# Shaping an antibody interface against a YcaO domain-containing protein

Target, a YcaO domain-containing protein from Chromatiaceae (possibly a single domain of it): MTSELLLHFEESLDAETREDLIARLADQLGVSAETHQSEKPHLMFLPTDPERSPPHRVLAAVREQGYHVRIVDL

Starting antibody Fv: VH: QVQLVQSGAEVKKPGASVKVSCKAFGYDDGYHAIHWVRQAPGQGLEWVGWIVLEFPMTNYAQKFQGRVTMTRDTSISTAYMELSRLRSDDTAVYYCARKLNILTGLGIWGQGTMVTVSS VL: DIQMTQSPSSVSASVGDRVTIACRASESIESKLNWYQQRPGKAPQLLIYAASTLQSGVPSRFSGSGSGTDFTLTINSLQPEDFATYYCQQDVSRSFTFGGGTKLEIK

Predicted complex (target, then binder):
Amino acid sequence: MTSELLLHFEESLDAETREDLIARLADQLGVSAETHQSEKPHLMFLPTDPERSPPHRVLAAVREQGYHVRIVDL
Amino acid sequence: QVQLVQSGAEVKKPGASVKVSCKAFGYDDGYHAIHWVRQAPGQGLEWVGWIVLEFPMTNYAQKFQGRVTMTRDTSISTAYMELSRLRSDDTAVYYCARKLNILTGLGIWGQGTMVTVSS
Amino acid sequence: DIQMTQSPSSVSASVGDRVTIACRASESIESKLNWYQQRPGKAPQLLIYAASTLQSGVPSRFSGSGSGTDFTLTINSLQPEDFATYYCQQDVSRSFTFGGGTKLEIK
Repeated sequence: MTSELLLHFEESLDAETREDLIARLADQLGVSAETHQSEKPHLMFLPTDPERSPPHRVLAAVREQGYHVRIVDL
Repeated sequence: QVQLVQSGAEVKKPGASVKVSCKAFGYDDGYHAIHWVRQAPGQGLEWVGWIVLEFPMTNYAQKFQGRVTMTRDTSISTAYMELSRLRSDDTAVYYCARKLNILTGLGIWGQGTMVTVSS
Repeated sequence: DIQMTQSPSSVSASVGDRVTIACRASESIESKLNWYQQRPGKAPQLLIYAASTLQSGVPSRFSGSGSGTDFTLTINSLQPEDFATYYCQQDVSRSFTFGGGTKLEIK
């Protein structure tokens, strides 16, 4: 249905921070509210849409929030 | 541009193990999975698994679970694939490959490593 | 695992012909299908990704179409250098799967 994006953060993310960031990305880019919870504090899986939330836009939006993030190309 | 260079050909006996290396050359932004794909003589391509070079995350094809181990040495930009309890039908060319970027398929391929398991 | 079935397993065609190769996924993969060309003795080369997007440097006589479960690679005006084996591959499940291949023979 949608692409899945894996992000690696230099920062350690707790559950609350993840939820807040996902909510902001959903509002800004239409990223699905349903995402995988990760036990890995530096990783985040996000569903993306090639039209509305392509990887480069997601990356830019996350960086604008102040995070040091890279895409992991699987 | 990014280039993948693999270790040389190997000849092994059944029951042994083999470890193939894949060294990445060239600058590229981001973190990348190195995929391993094999091809037996006269046969098609078979995905073995992947390992992320920059941190320890792997995924193995179900067929190889329990026999394959992928490792990495980030300091020399090298991924490894070890296959244990070899049998004659493991004779194949083993390729490493990666995506050009998140949007593409496997656009960068190593030259292949022939592994021969003689009975 | 998602199974990928290619047909035909081989095809013979003449230079200048139009050739189509089919690939079917066992469940929907949306448009997350890649095509590869492998010439004898060489590593595979990416031709098409996302079902229909030509990789840089690939001649325009190659095209891809389809979505969901049914996909097609088309070669218009077959050239001698197109003599190779073609593989499809799904890119949706993180556990990649290749089709069985289609060997294209010129004649």

The site included both ends of the target chain, M1 to S3 and V72 to L74, along with strand residues such as E4, L6, H8, L43, F45 and R70. The heavy-chain loops gathered around the target's C-terminal end, while light-chain CDR-L1 faced its N-terminus. Residues are numbered sequentially along each chain, without an antibody numbering scheme.

Nothing was measured: all structures and effects on binding were predicted by a model. Each variant was made from and compared with the reference, the best design up to that point.

## The two ends of the target chain

The first variant, heavy-chain A33D with heavy-chain N101F, was predicted to be a far weaker binder than the starting reference. In CDR-H1, A33 had shared a backbone hydrogen bond with target D73 and rested against target L74. In CDR-H3, N101 had only grazed target D73. The variant could not be placed reliably on the target. A carboxylate beside target D73 may have been repelled, or the phenylalanine may not have fitted. Neither edit was kept.

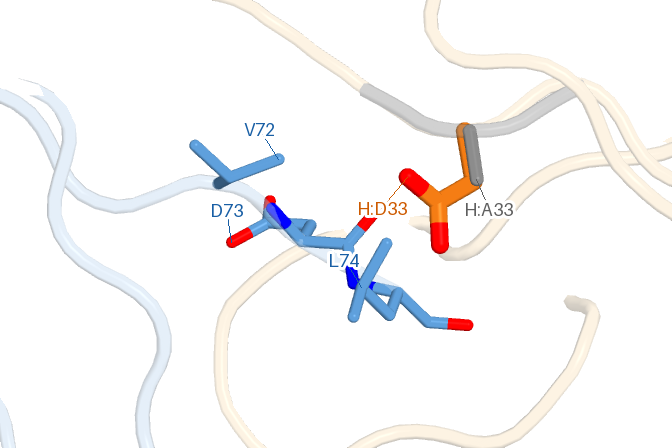
Heavy-chain A33D, laid onto the earlier design's pose, with the old side chain in gray, the new one in orange and target V72, D73 and L74 in blue. In every panel, a dashed line is a polar contact in that particular model; the discussion ignores those that don't recur across predictions.

With heavy-chain H35L and light-chain E30L, the modelled complex held together about as tightly as the reference. The CDR-H1 leucine gave up the histidine's hydrogen bond to the backbone of target L74, although light-chain F96 now touched that residue. The CDR-L1 leucine traded a hydrogen bond to the target T2 backbone for broader packing across target M1, T2, S3 and P50. Losses and gains may have cancelled, and the reference stood.

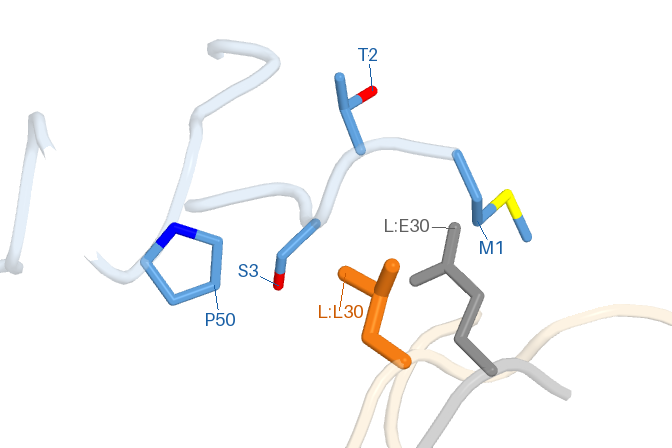
Light-chain E30L beside target M1, T2, S3 and P50.

For the light-chain V92F variant, computed binding was essentially unchanged. Neither valine nor phenylalanine at this CDR-L3 position made lasting contact with the target, so the larger ring apparently had nothing to contribute here. The edit was set aside.

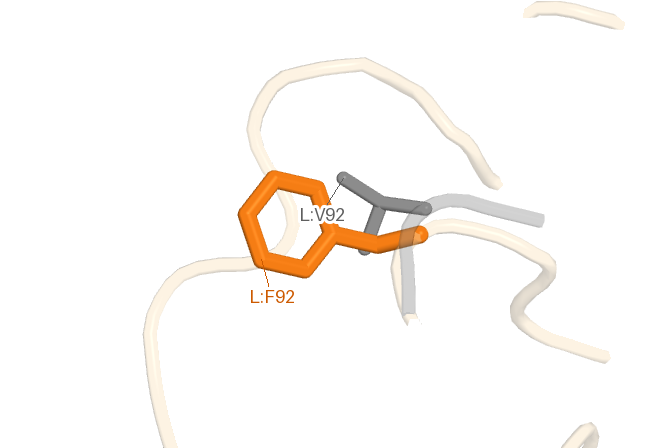
Light-chain V92F, with no target residue near enough to be drawn.

## The strand face and the C-terminal residues

Heavy-chain Y31K with light-chain R94Y made the design far inferior to the reference in predicted binding. In CDR-H1, Y31 had lain against target H8, R70 and V72. In CDR-L3, R94 had formed a salt bridge with target E4 and touched target F45 and L74. No dependable arrangement of the complex emerged. Adding a positive charge near an arginine while removing a favorable charge pair could account for the loss, and both edits were dropped.

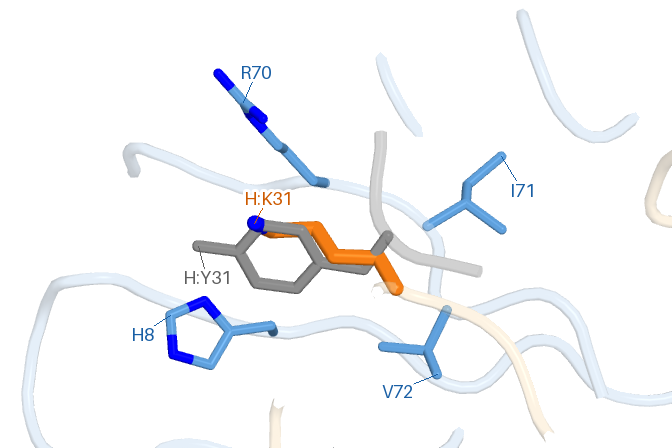
Heavy-chain Y31K with target H8, R70, I71 and V72.

The heavy-chain F55P variant was expected to be a weaker binder. The phenylalanine in CDR-H2 had covered target H8, L43 and V72, whereas proline reached only H8 and L43. Less buried nonpolar surface is a likely reason, though proline also restricts a loop's backbone. The reference retained phenylalanine.

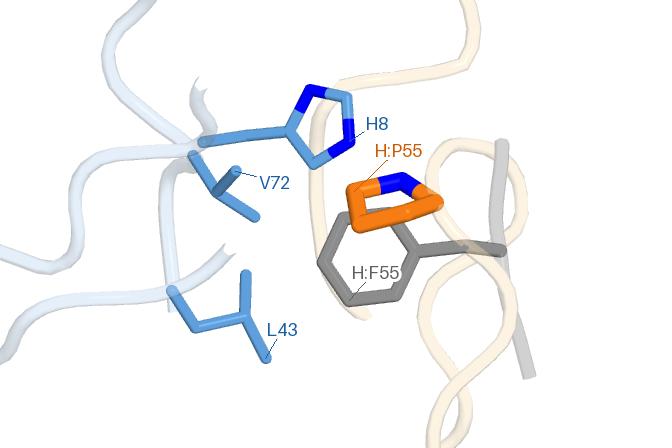
Heavy-chain F55P facing target H8, L43 and V72.

The complex carrying heavy-chain Y31K alone was computed to be less tight than the reference. Lysine preserved the backbone hydrogen bond with target D73, but it lost the packing against target H8 and V72 and brought its positive charge close to target R70. Repulsion and poorer packing probably both mattered, and the edit was discarded. The penalty was smaller than when light-chain R94Y accompanied it, which suggests that light-chain R94 also supported the interface.

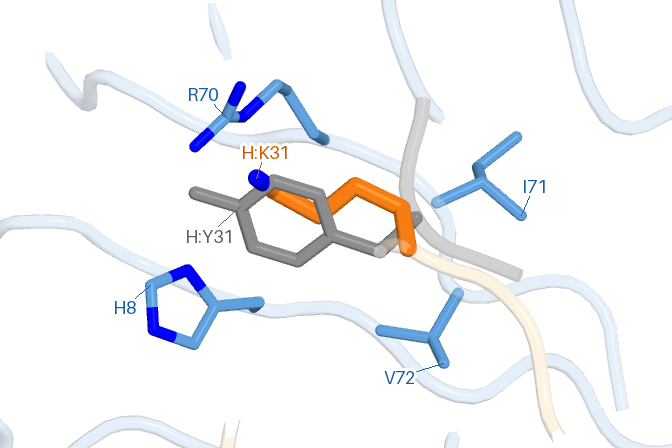
Heavy-chain Y31K near target H8, R70, I71 and V72.

For heavy-chain Y31L with heavy-chain A33G, the interface was predicted to bind much as before. Leucine reached the same target residues as tyrosine, H8, R70 and V72, so an aromatic ring seemed dispensable. Glycine lost alanine's contact with target L74, and the hydrogen bond from heavy-chain H35 to that residue also disappeared. Both edited positions still bonded to target D73, as backbone-to-backbone pairing requires no particular side chain. Neither edit was carried forward.

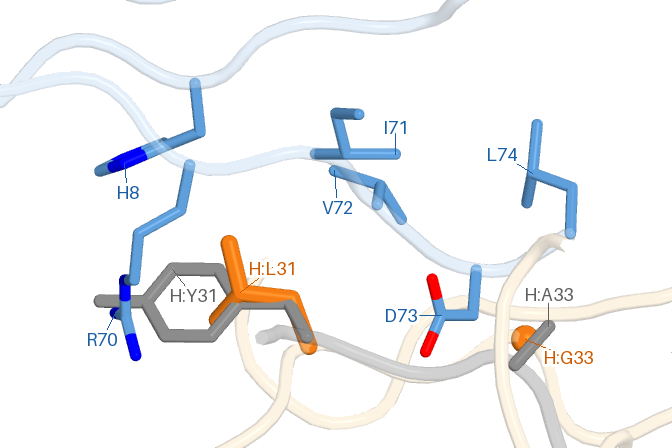
Heavy-chain Y31L and A33G alongside target H8 and R70 through L74.

Heavy-chain K99Y with light-chain E30Q left the design inferior in modelled binding. In CDR-H3, lysine had touched target L74, and tyrosine touched target D73 as well. In CDR-L1, glutamine stayed against target M1, with the hydrogen bond shifting from the backbone of target T2 to that of M1. These contacts did not explain the decline, and the pair was rejected.

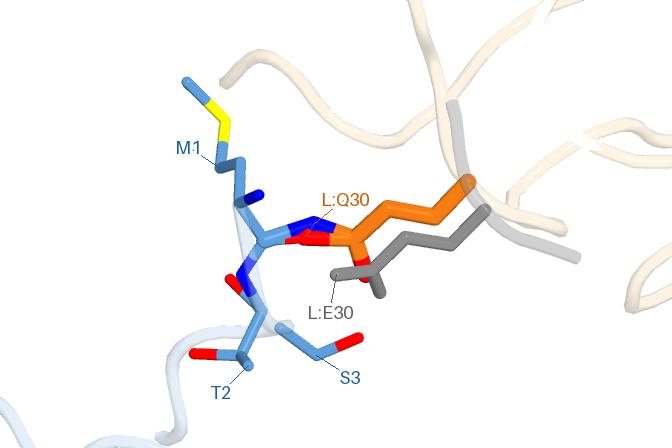
Light-chain E30Q next to target M1, T2 and S3.

## CDR-H3, CDR-H1 and the N-terminal edge

The heavy-chain I102V variant was predicted to be a stronger binder and became the reference. Isoleucine in CDR-H3 had sat against target P55, I71 and D73. Valine, one carbon smaller, sat against target L5, P55 and I71 and retained the backbone hydrogen bond to target D73. Elsewhere, light-chain K32 gained a hydrogen bond to the target T2 backbone, while heavy-chain H35 lost its bond to target L74 and heavy-chain M57 left target F45. Valine may have settled more comfortably into this nonpolar patch, although the mixed changes left the cause uncertain.

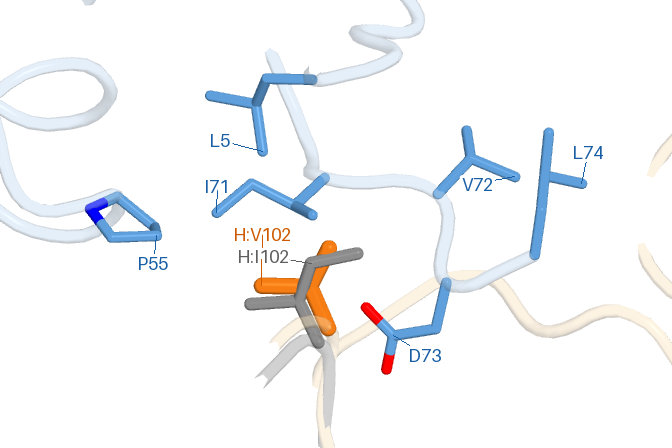
Heavy-chain I102V among target L5, P55 and I71 through L74.

With light-chain V92F added to this new reference, the complex was expected to be about equally tight. Valine had made no stable contact, and the ring merely brushed target T2. Heavy-chain M57 regained target F45, but heavy-chain V102 lost target L5 and light-chain K32 lost its bond to target T2. The reference did not change.

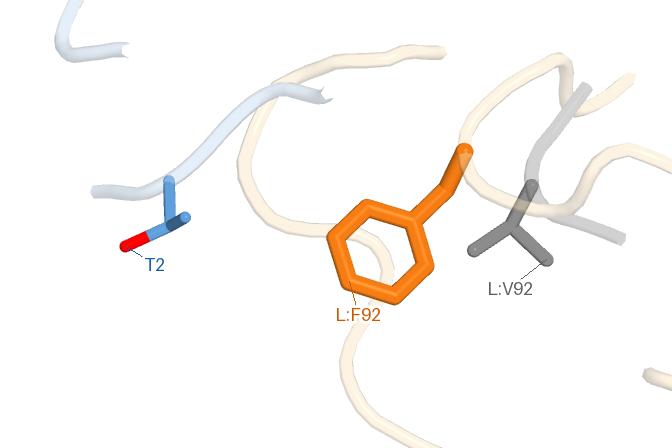
Light-chain V92F near target T2.

For heavy-chain Y31T with light-chain K32N, computed binding was worse. The short threonine still touched target V72 and paired with the target D73 backbone, but it lost tyrosine's packing against target H8 and R70 and its backbone bond with target I71. Asparagine only skimmed target S3, where lysine had bonded to target T2. Among other shifts, a salt bridge between heavy-chain D29 and target R70 disappeared. Poorer coverage of the strands would fit the earlier results at heavy-chain position 31, but either edit could have contributed. Both were dropped.

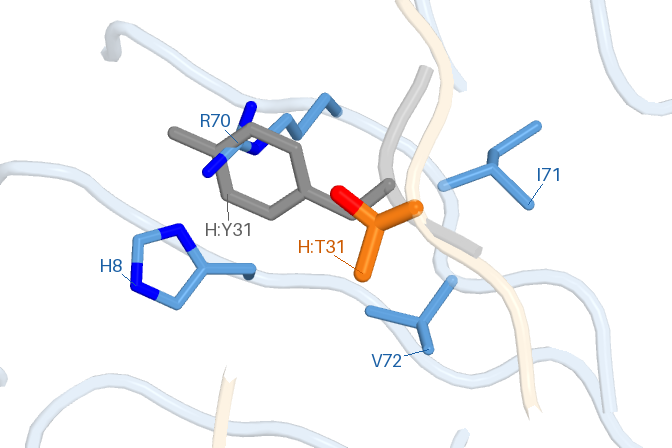
Heavy-chain Y31T opposite target H8, R70, I71 and V72.

## CDR-H2 and CDR-L3

Heavy-chain E54I with light-chain V92F made the design superior in predicted binding, and both edits entered the reference. Light-chain F92 now lay across target M1, T2 and S3, which valine had not steadily reached. Neither residue at heavy-chain position 54, in CDR-H2, held a consistent contact. Heavy-chain M57 recovered target F45, while heavy-chain D29 and Y31 lost some contacts along target R70 to V72. Since V92F alone had been neutral on the same reference, E54I appeared necessary for the gain, by itself or together with the ring. Its contacts did not reveal how.

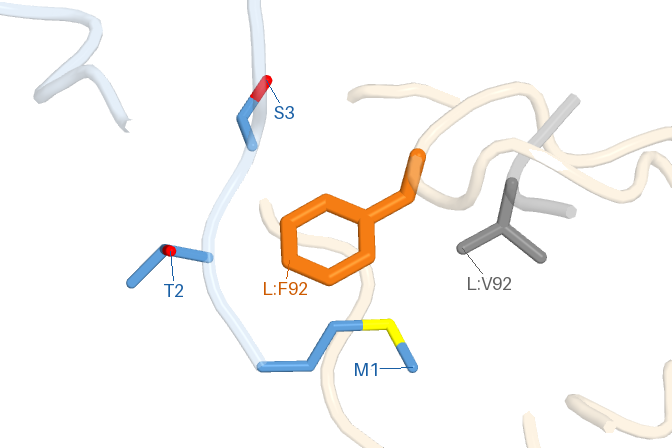
Light-chain V92F with target M1, T2 and S3.

The variant combining heavy-chain L53R and F55E was modelled as a stronger binder and replaced the reference. Heavy-chain position 53 had no persistent target contact before or after. Glutamate at heavy-chain position 55 left target H8 and V72, lay along target K40, P41, H42 and L43, and hydrogen-bonded to the backbone of the last two. Heavy-chain Y31 and H32 gained hydrogen bonds to target H8 and D73 respectively, and heavy-chain V52 reached target L43.

A carboxylate is a good acceptor for backbone NH groups, so glutamate plausibly replaced the lost ring contacts with something proline could not offer. The edits were not tested separately, however, and an indirect contribution from the arginine remained possible.

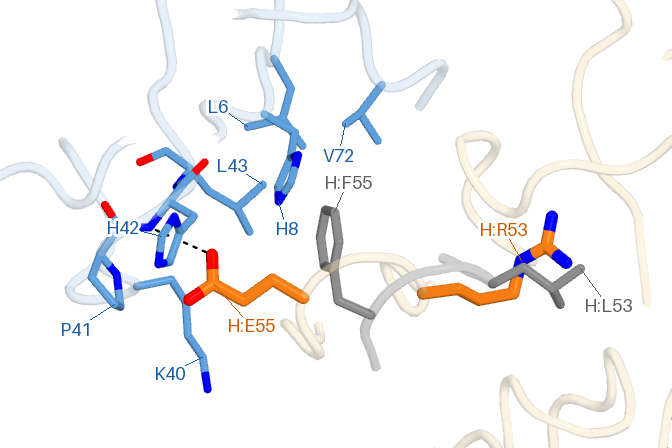
Heavy-chain F55E and L53R with target L6, H8, K40 through L43, and V72.

## Around target D73

The heavy-chain A33N complex was predicted to be about as tight as the reference. Asparagine maintained alanine's backbone bond with target D73 and its contact with target L74, while heavy-chain V52 lost touch with target V72. Asparagine is close to aspartate in size, so the earlier A33D and N101F result more likely reflected charge or the phenylalanine than bulk at heavy-chain position 33, though the surrounding design had changed. Alanine was retained.

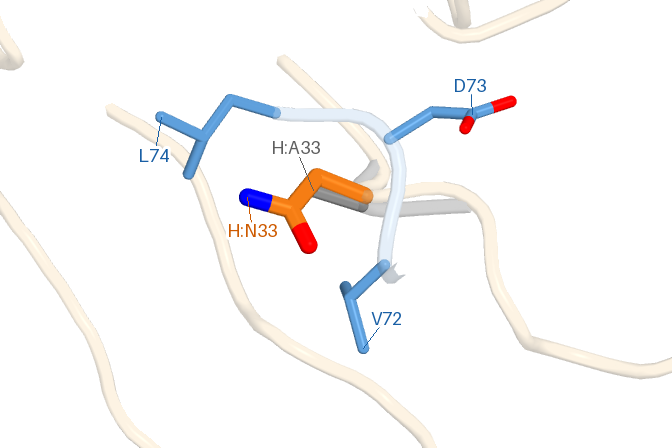
Heavy-chain A33N beside target V72, D73 and L74.

Heavy-chain V102L with light-chain K32R left expected binding on par with the reference. Leucine kept valine's contacts and added packing against target L5 and D73, and heavy-chain K99 also reached target D73. Arginine, like lysine before it, scarcely met target S3. Extra contact thus brought no evident advantage, and neither edit was adopted.

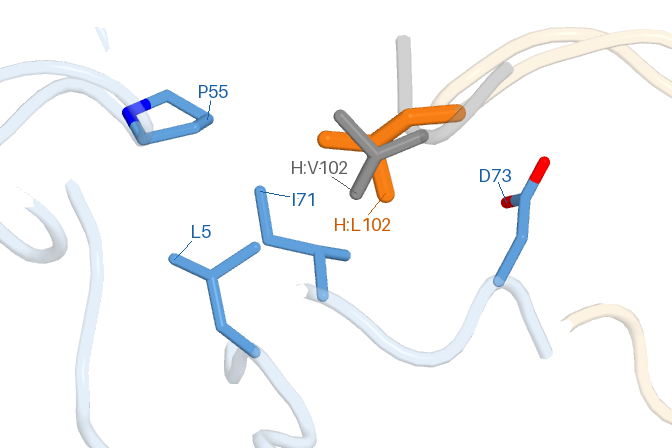
Heavy-chain V102L among target L5, P55, I71 and D73.

## The interface as a whole

The best design carried heavy-chain L53R, E54I, F55E and I102V with light-chain V92F. It was predicted to bind far better than the starting antibody, and its interface was modelled with confidence. In that complex, heavy-chain I54 did touch target H8.

Final sequence: VH: QVQLVQSGAEVKKPGASVKVSCKAFGYDDGYHAIHWVRQAPGQGLEWVGWIVRIEPMTNYAQKFQGRVTMTRDTSISTAYMELSRLRSDDTAVYYCARKLNVLTGLGIWGQGTMVTVSS VL: DIQMTQSPSSVSASVGDRVTIACRASESIESKLNWYQQRPGKAPQLLIYAASTLQSGVPSRFSGSGSGTDFTLTINSLQPEDFATYYCQQDFSRSFTFGGGTKLEIK

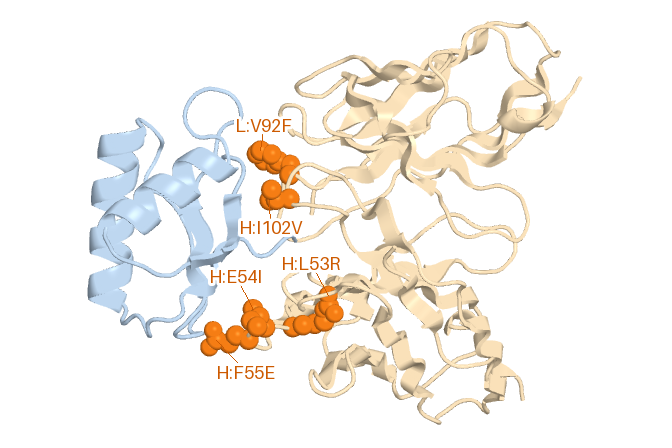
The whole final complex, with the target in pale blue, the binder in pale orange and the side chains that differ from the start as orange spheres.

The predictions favored a binder that held the target's C-terminal end through backbone hydrogen bonds from heavy-chain positions 31, 33 and 102 to target D73, with heavy-chain H35, W50 and K99 surrounding target L74. Heavy-chain position 31 suited a sizeable uncharged side chain, tyrosine or leucine, spanning target H8 and R70. Heavy-chain position 33 accepted small neutral residues. Heavy-chain position 102 suited an aliphatic one, with valine preferred to isoleucine and leucine comparable to valine in a paired edit.

Around that core, the favored design placed heavy-chain E55 against the backbone of target H42 and L43, light-chain F92 over the target's N-terminus, and light-chain R94 opposite target E4. The first two are best kept with their partner edits, heavy-chain L53R and E54I respectively. The predictions argued against lysine at heavy-chain position 31 and proline at heavy-chain position 55. More tentatively, because these came in paired edits, they also discouraged threonine at heavy-chain position 31, an acid at heavy-chain position 33, tyrosine at heavy-chain position 99 and removal of the positive charge facing target E4.